Interface edits in a minibinder against a Trp operon repressor family protein

The target was a Trp operon repressor family protein from unclassified Lachnospiraceae.

Target sequence: MARREKKPHSNELYQAILSLQNEKECFEFFKDICSDTEMLTMEQRYHVAKLLEEGETYLTIQNTTNASTATISRVGRTLSDGTGVISEVLHRMKGND

Starting binder sequence: SNLSSSERRRLVEALKKEAIRLLNEARAAKRAGDPRRYERVVEELAAVYQLIWKLGGDEGDDFMDEMEPRELAFQLEDEAAAAQ

Modelled complex:
């Protein structure tokens, strides 16, 4: 079996993201670098994560976000088994309000 | 786990079939206007997805990628039928 080497992640994109100065600039950056579908998917997953952290039901989340059951379940797994950074960001955003 | 590789594979395939059955049941509940049944069925579906991930690893993620467009297709078909 031919070995397929996974390309390592680089830091350049994430450093560029850290240099963005406001919401308008952030939106335009992602709009230029992503397809419309990619942007909408990321936005939907973030909204689903927020609603799951708030304890909302699957029905409510689907009605609010139009996310599939598969998407909601995947985001749920990410919140429980992932890095934990999304939950930290959600907490920070509440503290800024 | 105490499961052989062939037992694990067989269980994952059975769970995938159950997930598809539950997705169809959820669609039926939504079309019937039955939100209690819908909620119950999608909670069961979520539990089955968790088992597929637990037993199947990367295969679980591949299965989610298969299920998402299937659910979207149901939504588009239902919207088209309602426009008649």
């Amino acid at each position: 079996m031919a070995r397929r080497e996974k390309k390592p992640h680089s830091n350049e994109l994430y450093q560029a993201i850290l240099s963005l100065q406001n919401e308008k600039e952030c939106f335009e950056f992602f709009k230029d670098i992503c397809s419309d579908t990619e942007m909408l998917t990321m936005e939907q997953r973030y909204h689903v994560a927020k609603l799951l952290e708030e304890g909302e039901t699957y029905l409510t989340i689907q009605n609010t976000t139009n996310a599939s059951t598969a998407t909601i379940s995947r985001v749920g797994r990410t919140l429980s088994d992932g890095t934990g950074v999304i939950s930290e960001v959600l907490h920070r955003m509440k503290g800024n309000d | 786990s105490n499961l052989s590789s062939s037992e694990r594979r067989r269980l994952v395939e059975a769970l995938k079939k159950e997930a598809i059955r539950l997705l169809n049941e959820a669609r039926a509940a939504k079309r019937a206007g039955d939100p209690r049944r819908y909620e119950r069925v999608v909670e069961e579906l979520a539990a089955v997805y968790q088992l597929i991930w637990k037993l199947g690893g990367d295969e679980g993620d591949d299965f989610m990628d298969e299920m998402e467009p299937r659910e979207l297709a149901f939504q588009l078909e239902d919207e088209a039928a309602a426009a008649q």

All structures and binding outcomes described here were predicted by computation, and none was measured experimentally.

The first variant was A46S+W53L. In helix 2 of the starting binder, the initial reference, Ala46 rested against target Tyr58, and Trp53 covered target Ser73, Arg74 and Arg77. Predicted affinity fell sharply. The complex could not be modelled reliably, so the effect of a new hydroxyl beside the target tyrosine could not be separated from that of removing the indole.

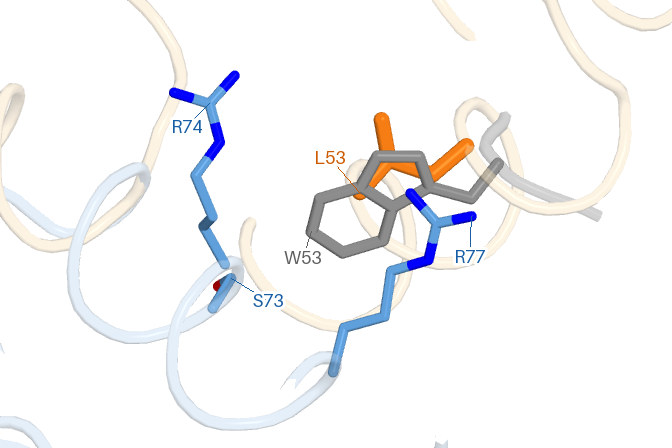
W53L laid onto the reference pose near target Ser73, Arg74 and Arg77, with the old side chain gray, the new one orange and target residues blue. Each close-up shows one of several predicted models, with close polar atoms joined by dashes; the text goes by what most predictions agree on, which may be fewer bonds.

D65Y+E71R altered helix 3, where Asp65 formed a salt bridge with target Arg74, and Glu71 lay against target Ser68 and hydrogen-bonded to target Gln62 and Thr69. The variant scored far below the reference. No dependable binding geometry emerged, but removing carboxylates and adding positive charge plausibly suited this arginine-bearing surface poorly.

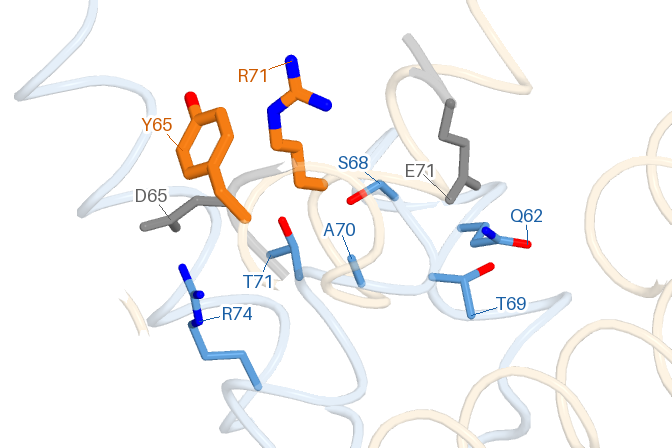
E71R and D65Y laid onto the reference pose, with target Gln62, Ser68, Thr69 and Arg74.

In V42W+L45T+Q50H+D61G, the replaced Val42 and Leu45 had packed against target Tyr58 and Thr69, respectively. Binder Gln50 had grazed target Ser73 and Arg77, while Asp61 had paired with that arginine and hydrogen-bonded through its backbone to target Arg74. This variant was predicted to bind more weakly. Its placement was uncertain, leaving added bulk, reduced hydrophobic packing and lost charge all as possible causes.

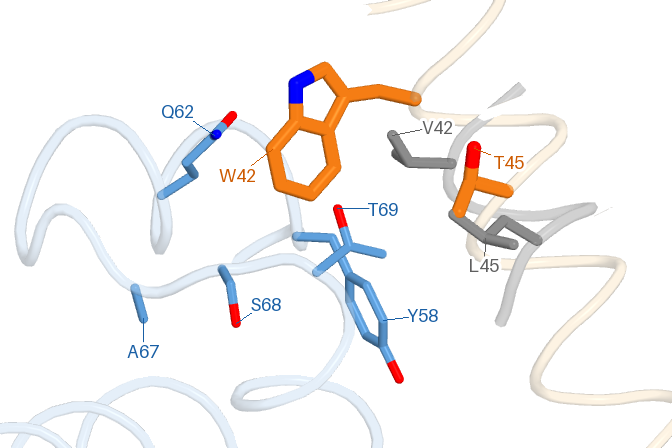
V42W and L45T, with target Tyr58, Gln62 and Thr69.

L45A+Q50R+M67E+E71A replaced Leu45 and Glu71, both in contact with target Thr69, along with Gln50, near target Ser73 and Arg77, and Met67, which brushed target Ala70. Together the edits were expected to reduce affinity greatly. There was no trustworthy model of the complex, although the alanines may have been too short to engage the target around Thr69.

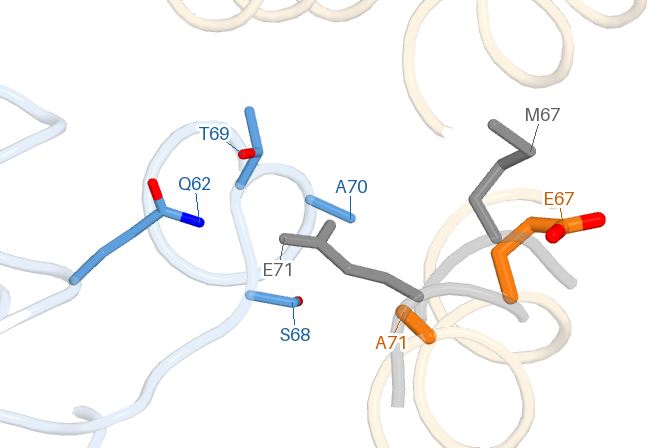
E71A and M67E, with target Gln62, Ser68, Thr69 and Ala70.

P35N+E68Y changed Pro35, in marginal contact with target Leu59, and Glu68, which hydrogen-bonded to target Thr71. Predicted affinity fell. The new contacts could not be established, but a bulky tyrosine may have been unable to reproduce the glutamate's polar interaction.

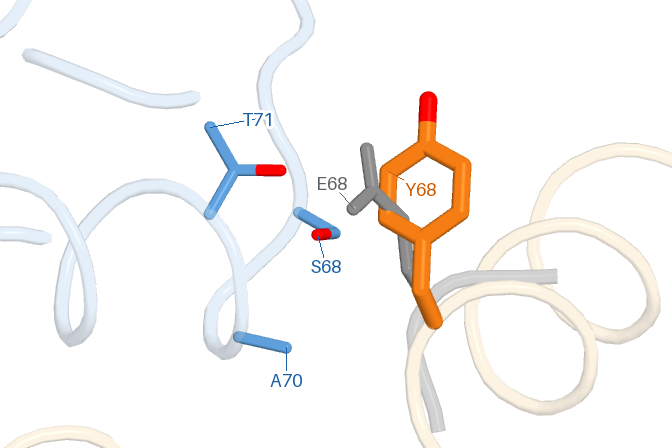
E68Y, with target Ser68, Ala70 and Thr71.

V42I+L72K edited Val42, which sat against target Tyr58, and Leu72 in helix 3, which had no persistent target contact. The variant scored above the reference and replaced it. Ile42 reached both Tyr58 and Leu59 of the target, whereas Lys72 only skimmed target Asn66. Binder Asp61 gained a salt bridge to target Arg74, and binder Gln75 a hydrogen bond to target Asn66. Isoleucine's extra carbon probably filled out the hydrophobic contact, though neither edit was tested alone.

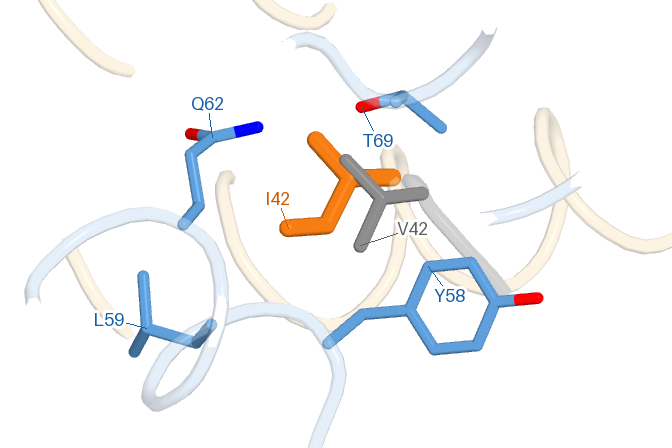
V42I, with target Tyr58, Leu59, Gln62 and Thr69.

E68Q+K72Y followed. In the new reference, Glu68 touched target Ala70, hydrogen-bonded to target Thr71 and paired with target Arg74, while Lys72 lay near target Asn66. The pair was expected to hurt binding. Gln68 retained only the hydrogen bond, Tyr72 found no lasting partner, and binder Asp61 lost its bridge to target Arg74. Weaker charge pairing around that arginine was a likely cause.

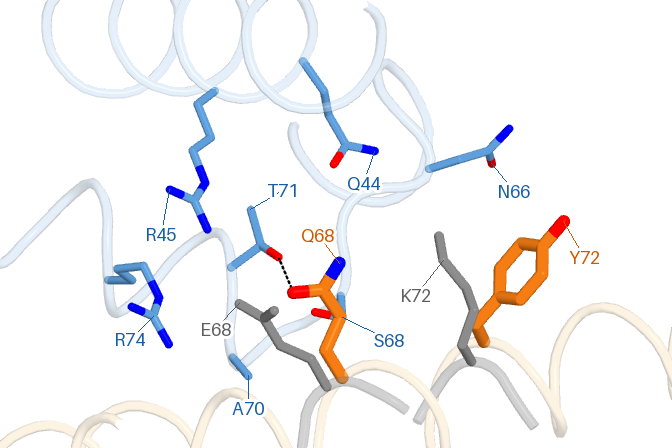
E68Q and K72Y, with target Asn66, Ala70, Thr71 and Arg74.

Y49M+Q50H changed neighbors in helix 2. Tyr49 had spanned target Thr69, Ala70 and Ser73, and Gln50 had hydrogen-bonded to that serine's backbone. The variant was predicted to bind much more weakly and could not be placed with confidence. A flexible methionine may have been a poor substitute for the flat ring, and histidine may have missed the hydrogen bond.

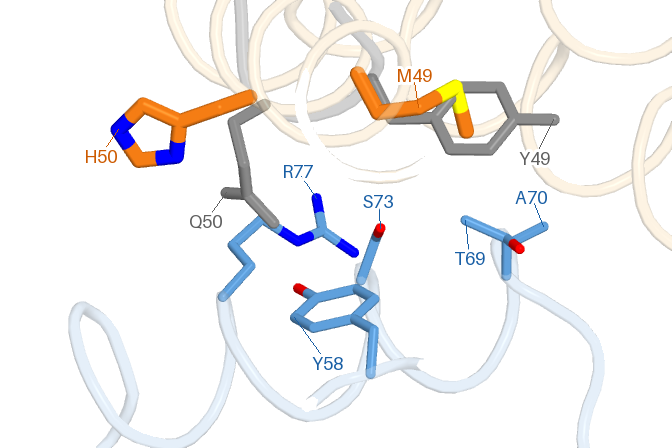
Y49M and Q50H laid onto the reference pose, with target Thr69, Ala70, Ser73 and Arg77.

The next variant was Y38F+I42K+Q50L+E71H. Binder Tyr38 had touched target Leu59 and hydrogen-bonded to target Gln62, and Ile42 had covered target Tyr58 and Leu59. Binder Gln50 and Glu71 had bonded to the target backbone, the former at Ser73 and the latter at Thr69 and Ala70. A large fall in predicted affinity resulted, with no reliable structure. Lost hydrogen-bonding groups and a charge on the hydrophobic patch could each have contributed.

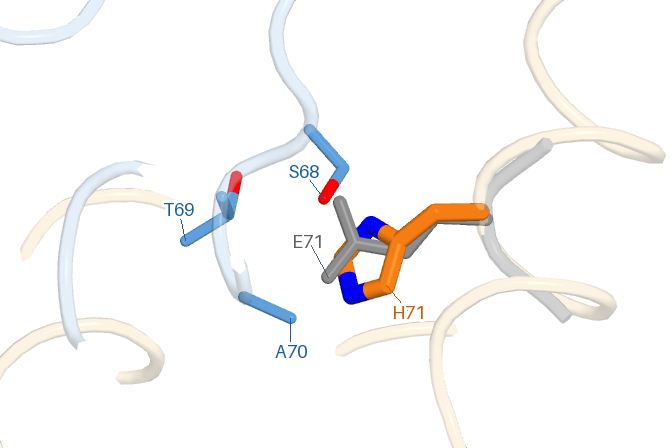
E71H, with target Ser68, Thr69 and Ala70.

D61Y+E68A replaced Asp61, salt-bridged to target Arg74 and Arg77, and Glu68, which engaged target Ala70, Thr71 and Arg74. It scored below the reference. Tyr61 lay against both arginines, and binder Met64 and Asp65 gained packing, but Ala68 made only glancing contacts and binder Glu71 lost its bond to target Ala70. The added packing apparently did not repay the lost polar interactions.

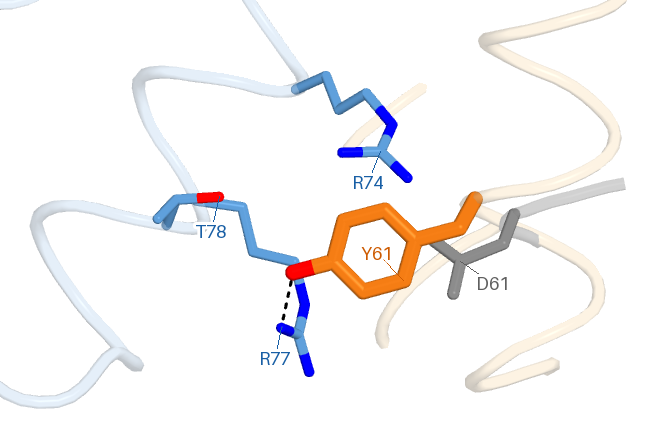
D61Y, with target Arg74, Arg77 and Thr78.

D61Q+E68N substituted amides for the same acids, both partners of target Arg74. Predicted affinity fell steeply. Gln61 scarcely reached that arginine, and Asn68 hydrogen-bonded to target Ser68 and Thr71. This suggested that neutral hydrogen bonding could not stand in for the salt bridges.

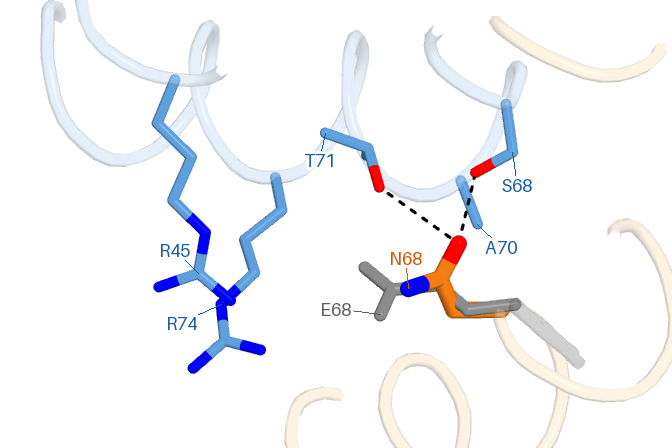
E68N, with target Ser68, Ala70, Thr71 and Arg74.

E25Q+W53Y changed Glu25 in helix 1, which had no regular contact with the target, and Trp53, then packed against target Arg77. The variant was predicted to bind more tightly and became the reference. Gln25 stayed off the interface, Tyr53 met both Arg74 and Arg77 of the target, and binder Asp58 gained a salt bridge to the latter. The smaller ring may have fitted the arginines better, although an indirect effect of E25Q was not excluded.

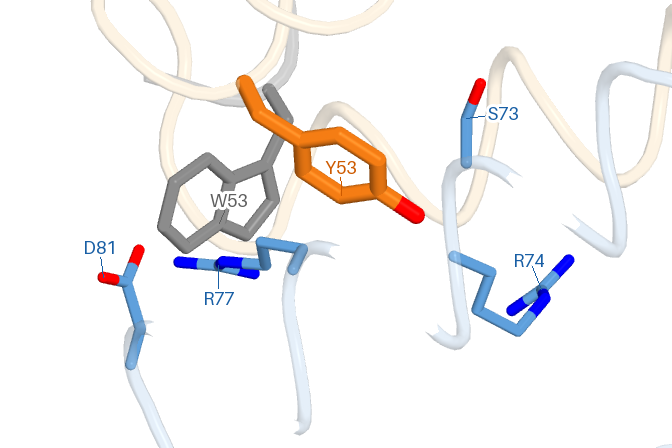
W53Y, with target Ser73, Arg74, Arg77 and Asp81.

In Y49N+D61E+D65Q+Q75S, the original Tyr49 had covered target Thr69, Ala70 and Ser73, Asp61 and Asp65 had paired with target Arg74, and Gln75 had skirted target Asn66 through Ser68. The combination was expected to reduce affinity. Asn49 contacted only the target's Ser73, with a hydrogen bond, and Glu61 kept its salt bridge. Gln65 and Ser75 disengaged, and binder Asp58 lost its bridge to target Arg77. Reduced coverage and charge pairing probably outweighed packing gained elsewhere.

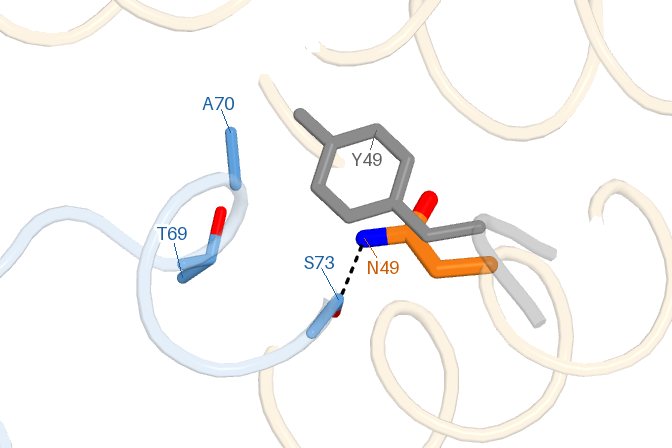
Y49N, with target Thr69, Ala70 and Ser73.

E71F+K72S replaced Glu71, hydrogen-bonded to the backbone of target Thr69 and Ala70, and Lys72, now without a stable contact. The result scored far below the reference. Phe71 packed only against target Ser68, Ser72 remained free, and binder Ile42 took over from Leu45 against target Thr69. The likeliest explanation was that a phenyl ring cannot accept backbone hydrogen bonds as a carboxylate does.

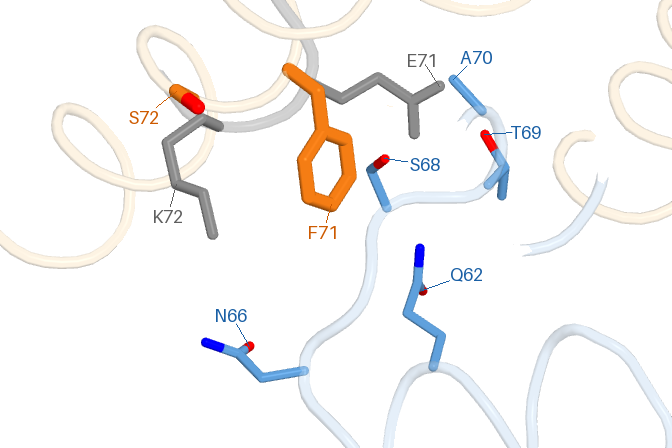
E71F and K72S, with target Asn66, Ser68, Thr69 and Ala70.

Q50D+D65Q moved an acid from helix 3 to helix 2. Gln50 had lightly touched target Tyr58, and Asp65 had bridged to target Arg74. Binding was predicted to be much weaker. Asp50 paired with target Arg77, but binder Asp58 lost that partner, and Gln65 merely rested against target Arg74. The new bridge seemingly just replaced an existing one, leaving the loss at position 65 uncompensated.

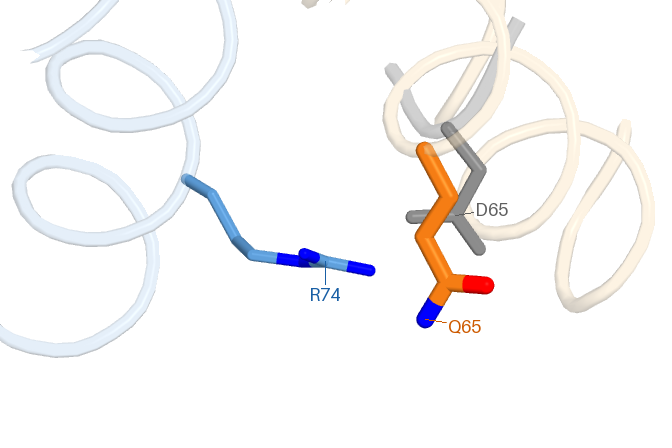
D65Q, with target Arg74.

A46G+Y53L+M64I+P69A spanned helices 2 and 3. Ala46 had contacted target Tyr58, Tyr53 target Arg74 and Arg77, and Met64 target Ala70, while Pro69 had no consistent partner. Predicted affinity rose, and all four edits passed into the reference. The Gly46 backbone hydrogen-bonded to target Ser73, Leu53 held both arginines, Ile64 reached target Ala70 and Arg74, and Ala69 remained unengaged. Binder Glu43 and Gln50 gained hydrogen bonds to target Tyr58, although binder Asp58 and Glu68 lost their links to target Arg77 and Ser68, respectively. Glycine may have let helix 2 settle closer, but no edit was isolated. Leu53 had also appeared in the first variant, so its effect may depend on context, or Ser46 may have caused that earlier loss.

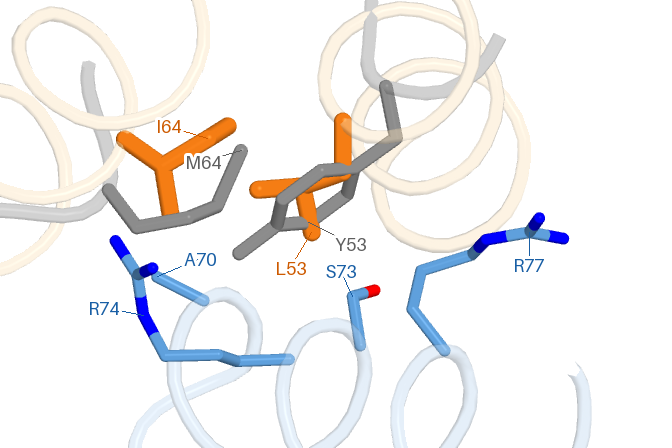
Y53L and M64I, with target Ala70, Ser73, Arg74 and Arg77.

Y38H+Y49H exchanged Tyr38, which engaged target Leu59 and Gln62, and Tyr49, which lay across target Thr69, Ala70 and Ser73. These edits were expected to hurt binding severely. His49 kept the same partners, whereas His38 hardly reached the leucine and lost the hydrogen bond to the glutamine. Despite some gains elsewhere, binder Ile42 also lost target Leu59, and binder Glu71 its bond to target Ala70. The contacts pointed toward the shorter ring at position 38, without clearing the edit at 49.

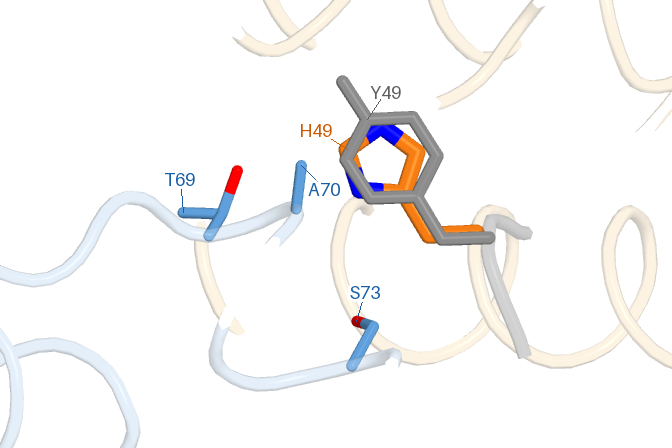
Y49H, with target Thr69, Ala70 and Ser73.

The best design overall carried E25Q+V42I+A46G+W53L+M64I+P69A+L72K relative to the start. It was predicted to bind far more tightly than the starting binder, and its interface was modelled with confidence.

Final binder sequence: SNLSSSERRRLVEALKKEAIRLLNQARAAKRAGDPRRYERVIEELGAVYQLILKLGGDEGDDFIDEMEAREKAFQLEDEAAAAQ

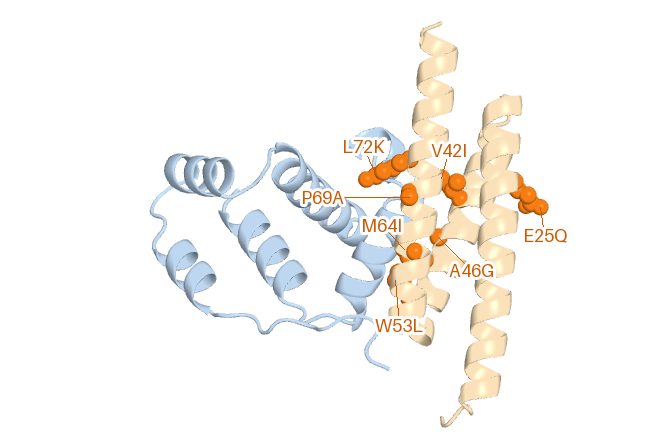
The whole final complex, with the target pale blue, the binder pale orange and side chains that differ from the start as orange spheres.

On binder helix 2, the predictions favored Tyr38 and a hydrophobic Ile42 at the patch formed by target Tyr58, Leu59 and Gln62, with Leu45 and the broad ring of Tyr49 around target Thr69. They also favored a very small residue at 46 and tyrosine or leucine at 53, alongside target Arg74 and Arg77. On helix 3 they favored acids: Asp61 and Asp65 for target Arg74, Glu68 for target Thr71, and Glu71 for the backbone of target Thr69 and Ala70, with nonpolar Ile64 packed among them. Every variant lacking Glu71 scored far below its reference. Because edits always came in groups, these preferences were inferences, but they argued against neutralizing those acids, shrinking the tyrosines at 38 and 49, shortening Leu45, or placing a charged or very bulky side chain at 42.